The target is a bacterial DUF302 domain-containing protein.

Target sequence: MKIKSYNNIFAVLLGGILLLGMSAPEESKDQEDNSKILVEIFLATQHKQNLAQIKKEFESFSITNVRAQFFRAGNPPQNIAIGKNITAPVARLAIKIAIDYNRGIKMLLPEERLSPNYIAIGTSIFDELFQVAISPEDLERLSDPSLTTSQFHALYKHLTGEDKRPQ

Starting minibinder: SQEEKLKIILDRVREVMEKMGVDEEEIEDVLEKAERYFSTRLGFNVEKITDDQLRLLVEEFLET

Structure prediction before any mutation:
Amino acid sequence: MKIKSYNNIFAVLLGGILLLGMSAPEESKDQEDNSKILVEIFLATQHKQNLAQIKKEFESFSITNVRAQFFRAGNPPQNIAIGKNITAPVARLAIKIAIDYNRGIKMLLPEERLSPNYIAIGTSIFDELFQVAISPEDLERLSDPSLTTSQFHALYKHLTGEDKRPQ
Amino acid sequence: SQEEKLKIILDRVREVMEKMGVDEEEIEDVLEKAERYFSTRLGFNVEKITDDQLRLLVEEFLET
Repeated sequence: MKIKSYNNIFAVLLGGILLLGMSAPEESKDQEDNSKILVEIFLATQHKQNLAQIKKEFESFSITNVRAQFFRAGNPPQNIAIGKNITAPVARLAIKIAIDYNRGIKMLLPEERLSPNYIAIGTSIFDELFQVAISPEDLERLSDPSLTTSQFHALYKHLTGEDKRPQ
Repeated sequence: SQEEKLKIILDRVREVMEKMGVDEEEIEDVLEKAERYFSTRLGFNVEKITDDQLRLLVEEFLET
């Protein structure tokens, strides 16, 4: 069964309402540090007109340091880098952008190699030495909106082989 | 230190670009991208990164 586009539209259109409504009576999660987050987005040039909307989505999380680079020919690698301090809602936004504009995610960069306040979508082919392949089912697991920040990063580390077996 | 490793690798990236004949304005643009790249990756080993790998990185950043 195909994933309906309403899920993507619903997440974008209602994500701001949900985040604002759900967090208002409680303290902000790790939102005070979102101003430290750097986002790098590599996009095919055909998506240049979409950058303003993408920046707006990150701005709804108080993330303004968003840098885009445009591939003049071809497509960026289908990878993503999510640092260990990134909250699950922000990580899910980054994943949604990769699905919408980079045809999904086939590889993850291990967290232990990343600055903690960093996101990259479609990052450099130089990262091919370090990235780890994932299945479409793995991507669906990472996209689960019920994951807490701790659960998201535990799954991310598991998928990259960064977790250690207790022996 | 990480800061010393960053300085060393960025100096090498500049040298590679000079040998490639990259214009000074493009050199500064690529160095900004390279600084962002290397400052966001932890634990890289400068001695294991080759000039050929740096040339590929430069070619990518010249295209983006």

Nothing here is measured in the laboratory: all structures and effects on binding are computational predictions.

The first mutant changes the binder's phenylalanine 38 to alanine, arginine 41 to histidine, leucine 42 to tyrosine and glutamine 53 to phenylalanine. It is predicted to impair binding severely, with no reliable placement on the target. In the starting design, loop residue Arg41 hydrogen-bonds to the target's Tyr118 and Thr123 and forms a salt bridge with its Asp127. Histidine is probably too short to do the same, though any of the substitutions could be responsible.

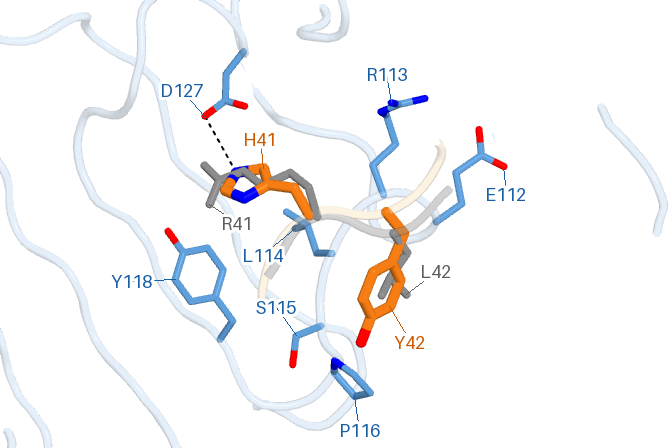
Arginine 41 to histidine and leucine 42 to tyrosine near the target's Arg113, Tyr118 and Asp127, with old side chains gray, new ones orange and target residues blue. Here and below, any dashes link polar atoms that lie close in one sampled model; some don't hold up in repeat predictions, and the text doesn't count them.

Changing only glutamate 60 to leucine, in the binder's third helix, is expected to reduce affinity. The glutamate hydrogen-bonds to the target's Ser124 and the backbone of its Ile125. Leucine touches the target's Phe71 and Ser124 but cannot make those bonds, and its modest nonpolar contact apparently fails to compensate. The starting design remains the running best.

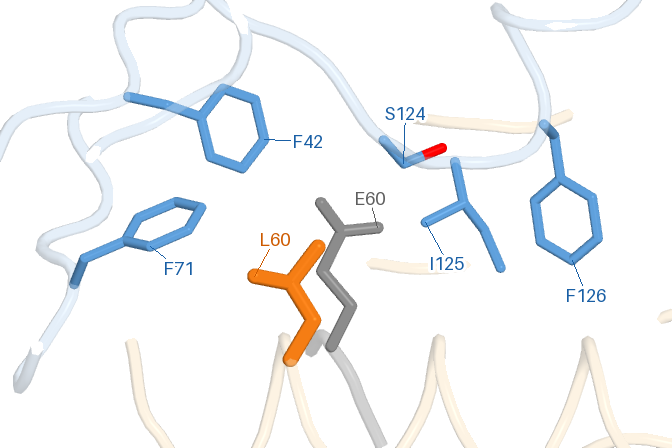
Glutamate 60 to leucine beside the target's Phe71, Ser124 and Ile125.

The next mutant combines arginine 41 to tyrosine, leucine 42 to tyrosine, glutamate 63 to leucine and threonine 64 to aspartate. It is far less likely to bind, by the model, and its position is uncertain. The substitutions disturb both the Arg41 loop and the binder's tail, where Thr64 normally hydrogen-bonds to the target's Gln69.

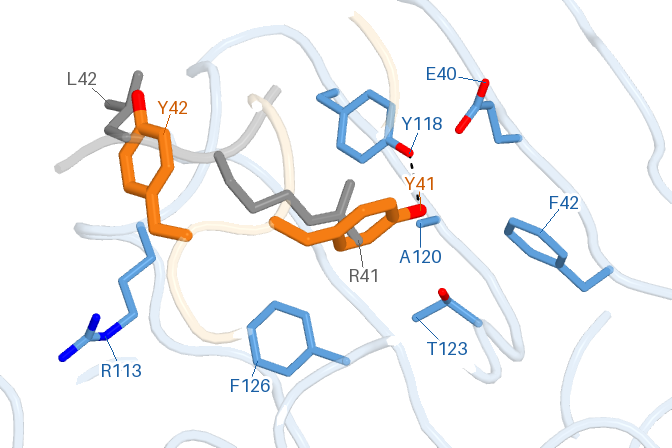
Arginine 41 and leucine 42, each changed to tyrosine, near the target's Arg113, Tyr118 and Thr123.

Threonine 40 to serine, glutamate 60 to leucine and threonine 64 to tryptophan together are predicted to be strongly deleterious. No trustworthy complex emerges. Beyond the leucine, already unfavorable alone, serine removes a methyl group near the target's Tyr118, and tryptophan may crowd the strand carrying the target's Gln69 and Phe71.

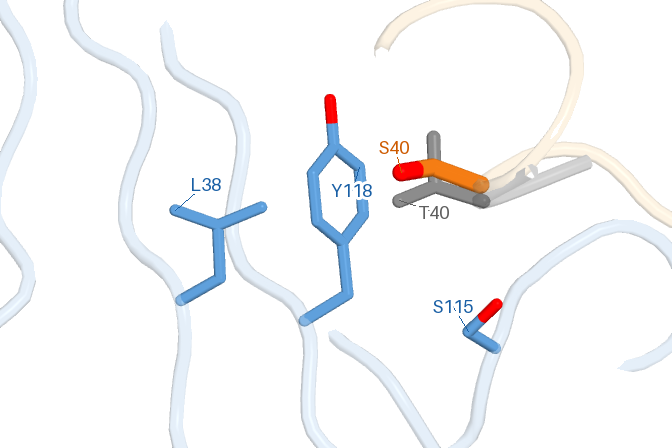
Threonine 40 to serine near the target's Leu38, Ser115 and Tyr118.

Changing glutamate 60 to phenylalanine is expected to enhance affinity greatly. Like leucine, it gives up the glutamate's hydrogen bonds, but the ring reaches further, settling against the target's Phe42, Phe71, Pro77, Thr123 and Ser124. The binder's Thr64 also gains contact with the target's Phe42. A broad, flat ring seems to fill this largely hydrophobic patch well enough to repay the lost bonds. This mutant becomes the running best.

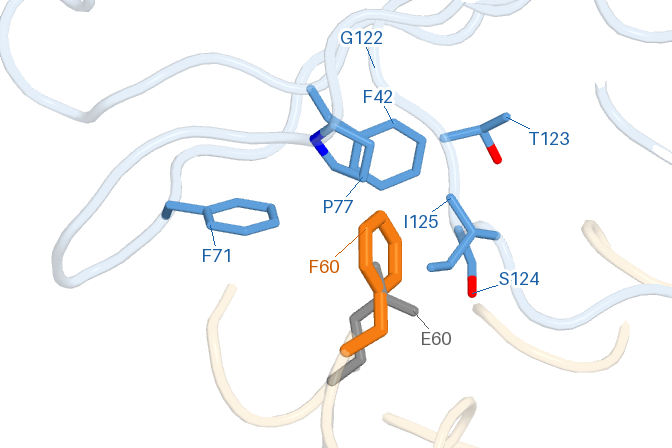
Glutamate 60 to phenylalanine among the target's Phe42, Phe71, Pro77 and Ser124.

On that background, tyrosine 37 to arginine, arginine 41 to lysine, phenylalanine 60 to tyrosine and glutamate 63 to tyrosine give a mutant that is far inferior by the score. The model cannot place it with confidence. Arginine removes a ring that lay against the target's Phe126, while lysine keeps the charge at position 41 without arginine's array of hydrogen-bond donors. Either could contribute.

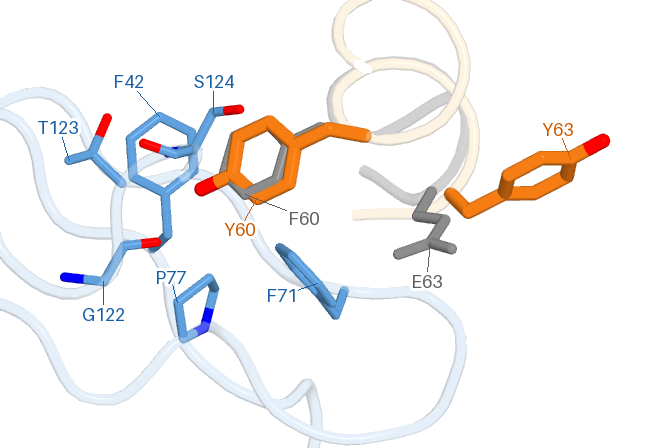
Phenylalanine 60 and glutamate 63, each changed to tyrosine, overlaid on the earlier pose near the target's Phe42, Phe71 and Pro77.

Another mutant carries arginine 41 to aspartate, isoleucine 49 to tyrosine, phenylalanine 60 to threonine and glutamate 63 to isoleucine. Binding is predicted to be greatly impaired, and the docking is unresolved. In the earlier arrangement, aspartate would bring a negative charge toward the target's Asp127, and threonine would leave much of the Phe60 site empty.

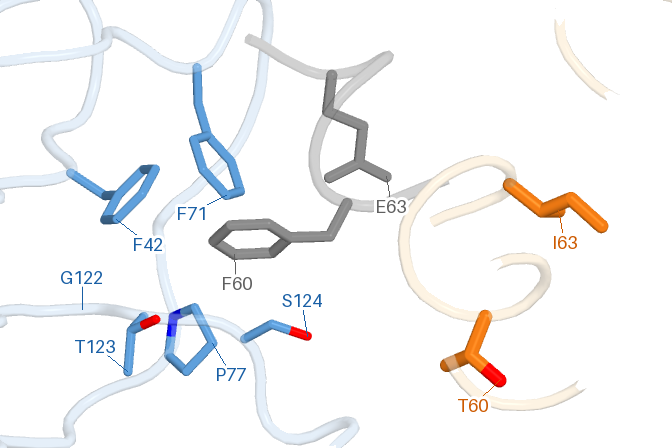
Phenylalanine 60 to threonine and glutamate 63 to isoleucine, overlaid on the earlier pose near the target's Phe42 and Phe71.

Tyrosine 37 to phenylalanine, leucine 42 to proline, asparagine 45 to aspartate and glutamine 53 to asparagine are together expected to reduce affinity. Binder residues 37 and 53 still meet the target's Phe126, and Asp45 only grazes its Arg113. However, phenylalanine lacks the hydroxyl that bonded to the target's Asp127, and proline lacks the amide hydrogen for a backbone bond, losing the link to the target's Arg113. The binder's Arg41 also loses its salt bridge. These polar losses may add up, but none is isolated.

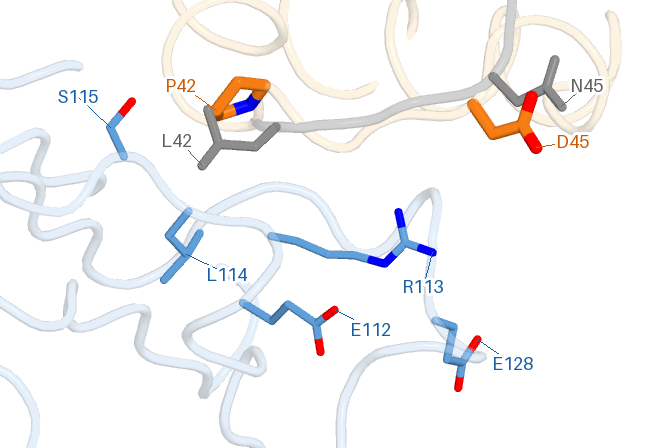
Leucine 42 to proline and asparagine 45 to aspartate near the target's Arg113, Leu114 and Ser115.

With phenylalanine 38 to histidine, phenylalanine 60 to tyrosine and phenylalanine 61 to tryptophan, the binder is much less likely to bind, by the model. Tyr60 adds hydrogen bonds to the target's backbone at Gly122 and Ser124 but leaves its Pro77 and Thr123. His38 loses the target's Phe126, and Trp61 loses the target's Phe42. The new bonds seem a poor trade for so much nonpolar contact.

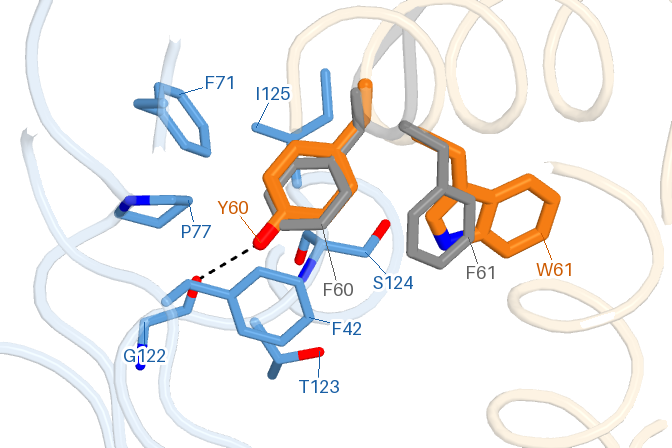
Phenylalanine 60 to tyrosine and phenylalanine 61 to tryptophan near the target's Phe42, Phe71, Gly122 and Ser124.

The single substitution of arginine 41 to methionine is predicted to be highly deleterious. Methionine is long and flexible but uncharged, and merely brushes the target's Arg113 and Asp127. The hydrogen bonds to the target's Tyr118 and Thr123 vanish, as do the salt bridge and the bond from the binder's Tyr37 to the target's Asp127. This suggests that arginine's polar tip is what matters, and may partly explain the earlier mutants that replace it.

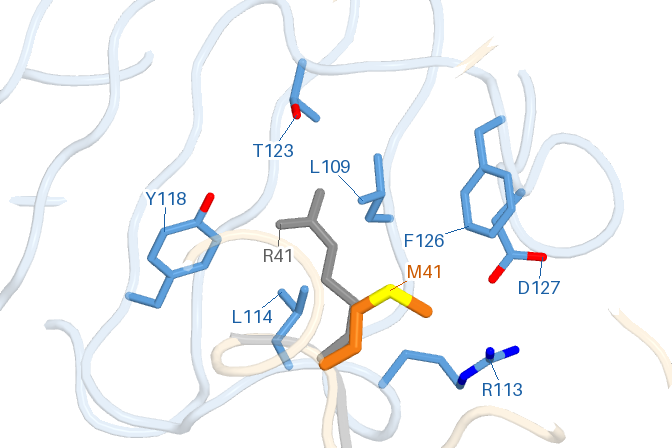
Arginine 41 to methionine near the target's Tyr118, Thr123 and Asp127.

Next come isoleucine 49 to asparagine, leucine 54 to tryptophan, phenylalanine 60 to threonine and threonine 64 to glutamate. The mutant is far inferior by the score and has no dependable binding mode. The binder's Ile49 and Leu54 ordinarily touch the target's Phe126, while Phe60 and Thr64 cover its Phe42 and Phe71, so both aromatic patches probably suffer.

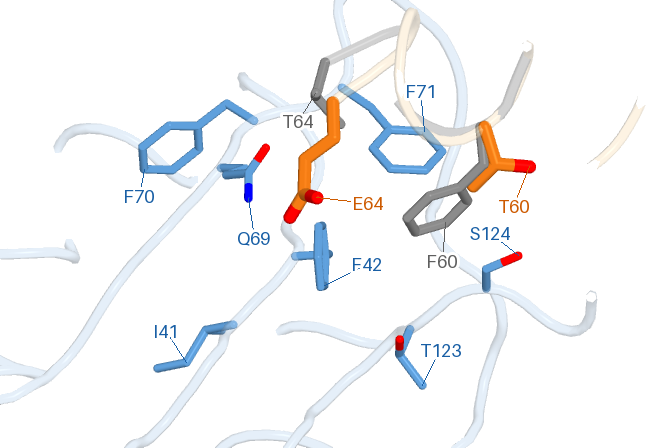
Phenylalanine 60 to threonine and threonine 64 to glutamate, overlaid on the earlier pose near the target's Phe42, Gln69 and Phe71.

A mutant with lysine 33 to phenylalanine, lysine 48 to glycine, glutamine 53 to lysine and leucine 57 to lysine is expected to lose much of its affinity. Its placement, too, is unreliable. Binder positions 53 and 57 flank the target's Phe126, and burying positive charges there could be costly. Phenylalanine also cannot keep Lys33's hydrogen bond to the target's Gln69.

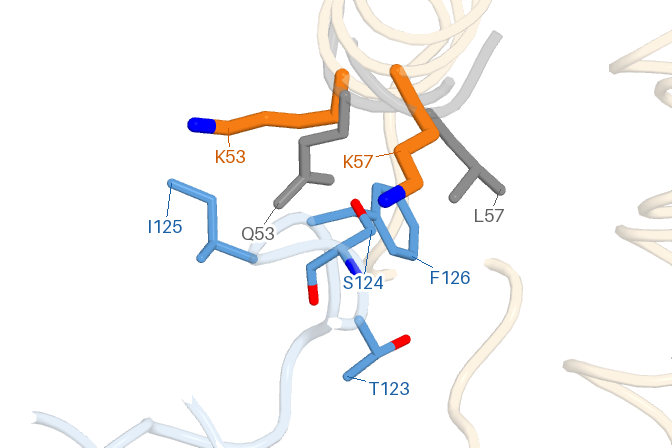
Glutamine 53 and leucine 57, each changed to lysine, overlaid on the earlier pose near the target's Ile125 and Phe126.

Combining threonine 40 to serine, glutamine 53 to isoleucine and phenylalanine 60 to valine is predicted to impair binding sharply. Without a credible complex the cause is uncertain, but valine is a likely contributor, being even smaller than the leucine that fell short at position 60.

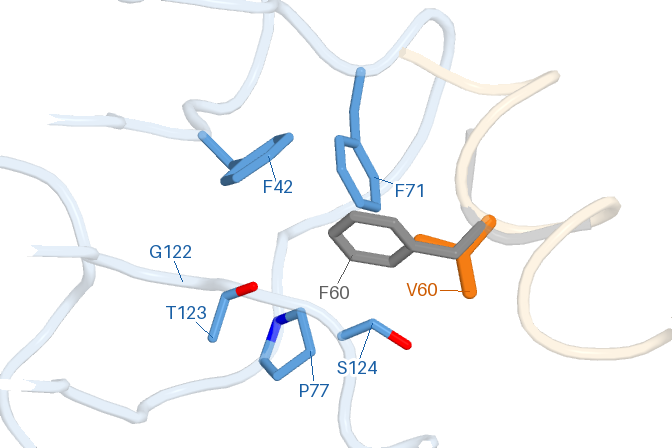
Phenylalanine 60 to valine, overlaid on the earlier pose near the target's Phe42, Phe71 and Pro77.

Arginine 36 to isoleucine, threonine 40 to asparagine and leucine 42 to proline are jointly predicted to improve binding. In the second helix, Ile36 gives up a salt bridge to the target's Glu40 but removes a positive charge beside the target's Arg67, which now pairs with the binder's Glu32. Asn40 keeps the backbone bond to the target's Ser115 and adds another through its side chain. These gains apparently outweigh proline's lost bond to the target's Arg113 and the loss of the Tyr37 and Arg41 links to the target's Asp127. All three substitutions enter the running best, with the credit undivided.

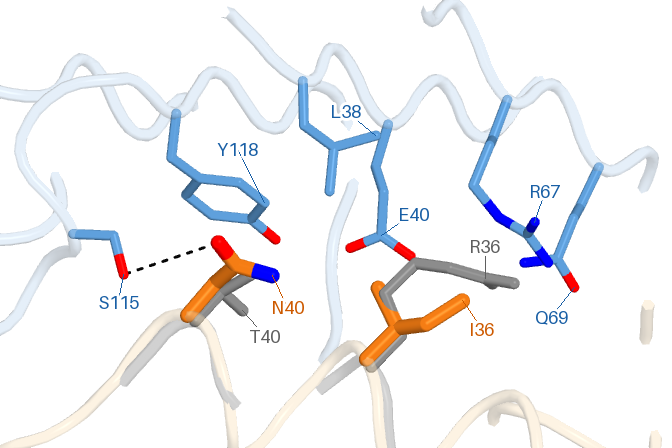
Arginine 36 to isoleucine and threonine 40 to asparagine near the target's Glu40, Arg67, Ser115 and Tyr118.

Changing leucine 56 to lysine is predicted to be neutral. The leucine has no lasting contact with the target, and the lysine only skims the target's Glu128, apparently too loosely for the opposite charges to help. The running best is unchanged.

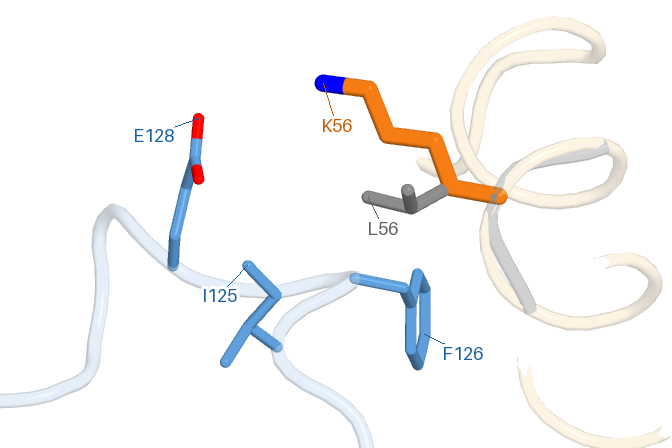
Leucine 56 to lysine near the target's Phe126 and Glu128.

Proline 42 to threonine, glutamine 53 to valine and threonine 64 to glutamate make a mutant that is far less likely to bind, by the model. Thr42 restores the backbone bond to the target's Arg113, and the links to its Asp127 return. But Glu64 leaves the target's Phe42, Gln69 and Phe71, touching only its Arg72. The binder's Glu26 loses a salt bridge to that arginine, and its Leu57 slips off the target's Phe126. A charged side chain may dislodge the tail, though the substitution is not tested alone.

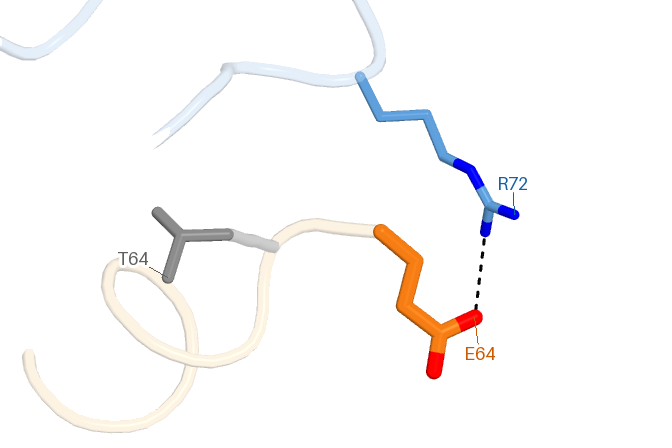
Threonine 64 to glutamate beside the target's Arg72, with the old binder overlaid on the new pose.

On its own, asparagine 40 to leucine is expected to reduce affinity substantially. Leucine keeps the backbone bond to the target's Ser115 and touches its Leu38 and Tyr118, but the side-chain hydrogen bond is gone. The binder's Ser39 also loses its bond to the target's Ser115, and Glu32 its salt bridge to the target's Arg67. Since threonine is tolerated here, leucine's nonpolar bulk may be shifting the helix.

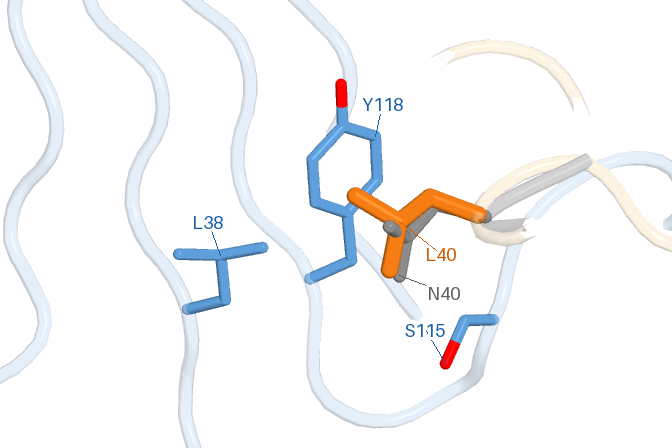
Asparagine 40 to leucine among the target's Leu38, Ser115 and Tyr118.

The mutant with lysine 33 to leucine, glutamate 35 to arginine, tyrosine 37 to phenylalanine and leucine 56 to lysine is superior by the score. Leu33 still rests against the target's Gln69, without a hydrogen bond, and Phe37 stays on the target's Phe126. Arg35 and Lys56 make no persistent target contact. The binder's Arg41 regains its salt bridge to the target's Asp127, which may help, but the contacts do not fully explain the gain. All four substitutions are carried forward.

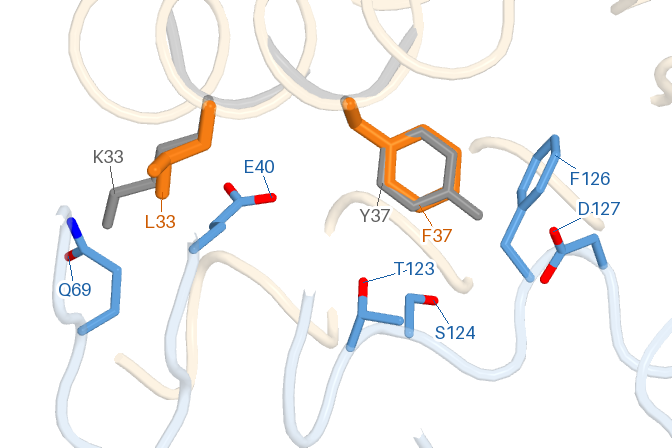
Lysine 33 to leucine and tyrosine 37 to phenylalanine near the target's Gln69, Phe126 and Asp127.

That mutant is the best design overall, with a confidently modelled interface and much stronger predicted binding than the start.

Final sequence: SQEEKLKIILDRVREVMEKMGVDEEEIEDVLELARIFFSNRPGFNVEKITDDQLRKLVEFFLET

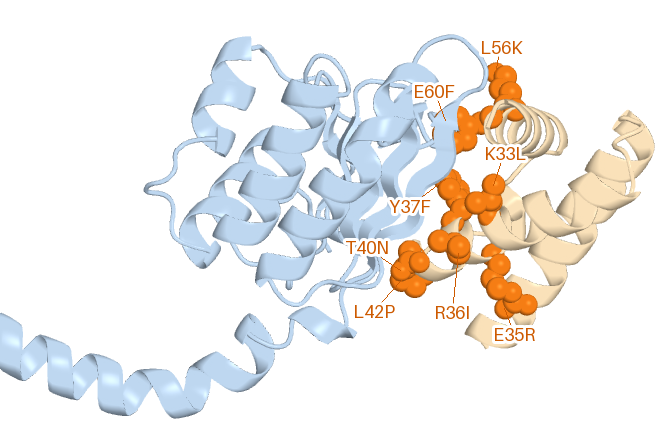
The final complex, with the target pale blue, the binder pale orange and side chains that differ from the start as orange spheres.

The predictions most clearly favor phenylalanine at binder position 60, against the target's Phe42, Phe71 and Pro77, and arginine at 41, bonded to the target's Tyr118, Thr123 and Asp127. At position 40 they prefer a compact polar residue, with asparagine able to bond to the target's Ser115.

With support only from combined substitutions, they also favor surrounding the target's Phe126 with uncharged, mostly hydrophobic side chains: the binder's Phe37, Phe38, Ile49, Gln53 and Leu57. The best design keeps Phe61 and a small, neutral Thr64 against the target's Phe42, places uncharged Ile36 beside the target's Arg67, and pairs Glu32 and Glu26 with the target's Arg67 and Arg72, respectively.

The predictions argue against replacing Arg41, shrinking Phe60 or putting leucine at 40 and, less firmly, against adding charge at 53, 57 or 64. Extra hydrogen bonds appear to be of little use when they come at the cost of contact with the target's aromatic rings.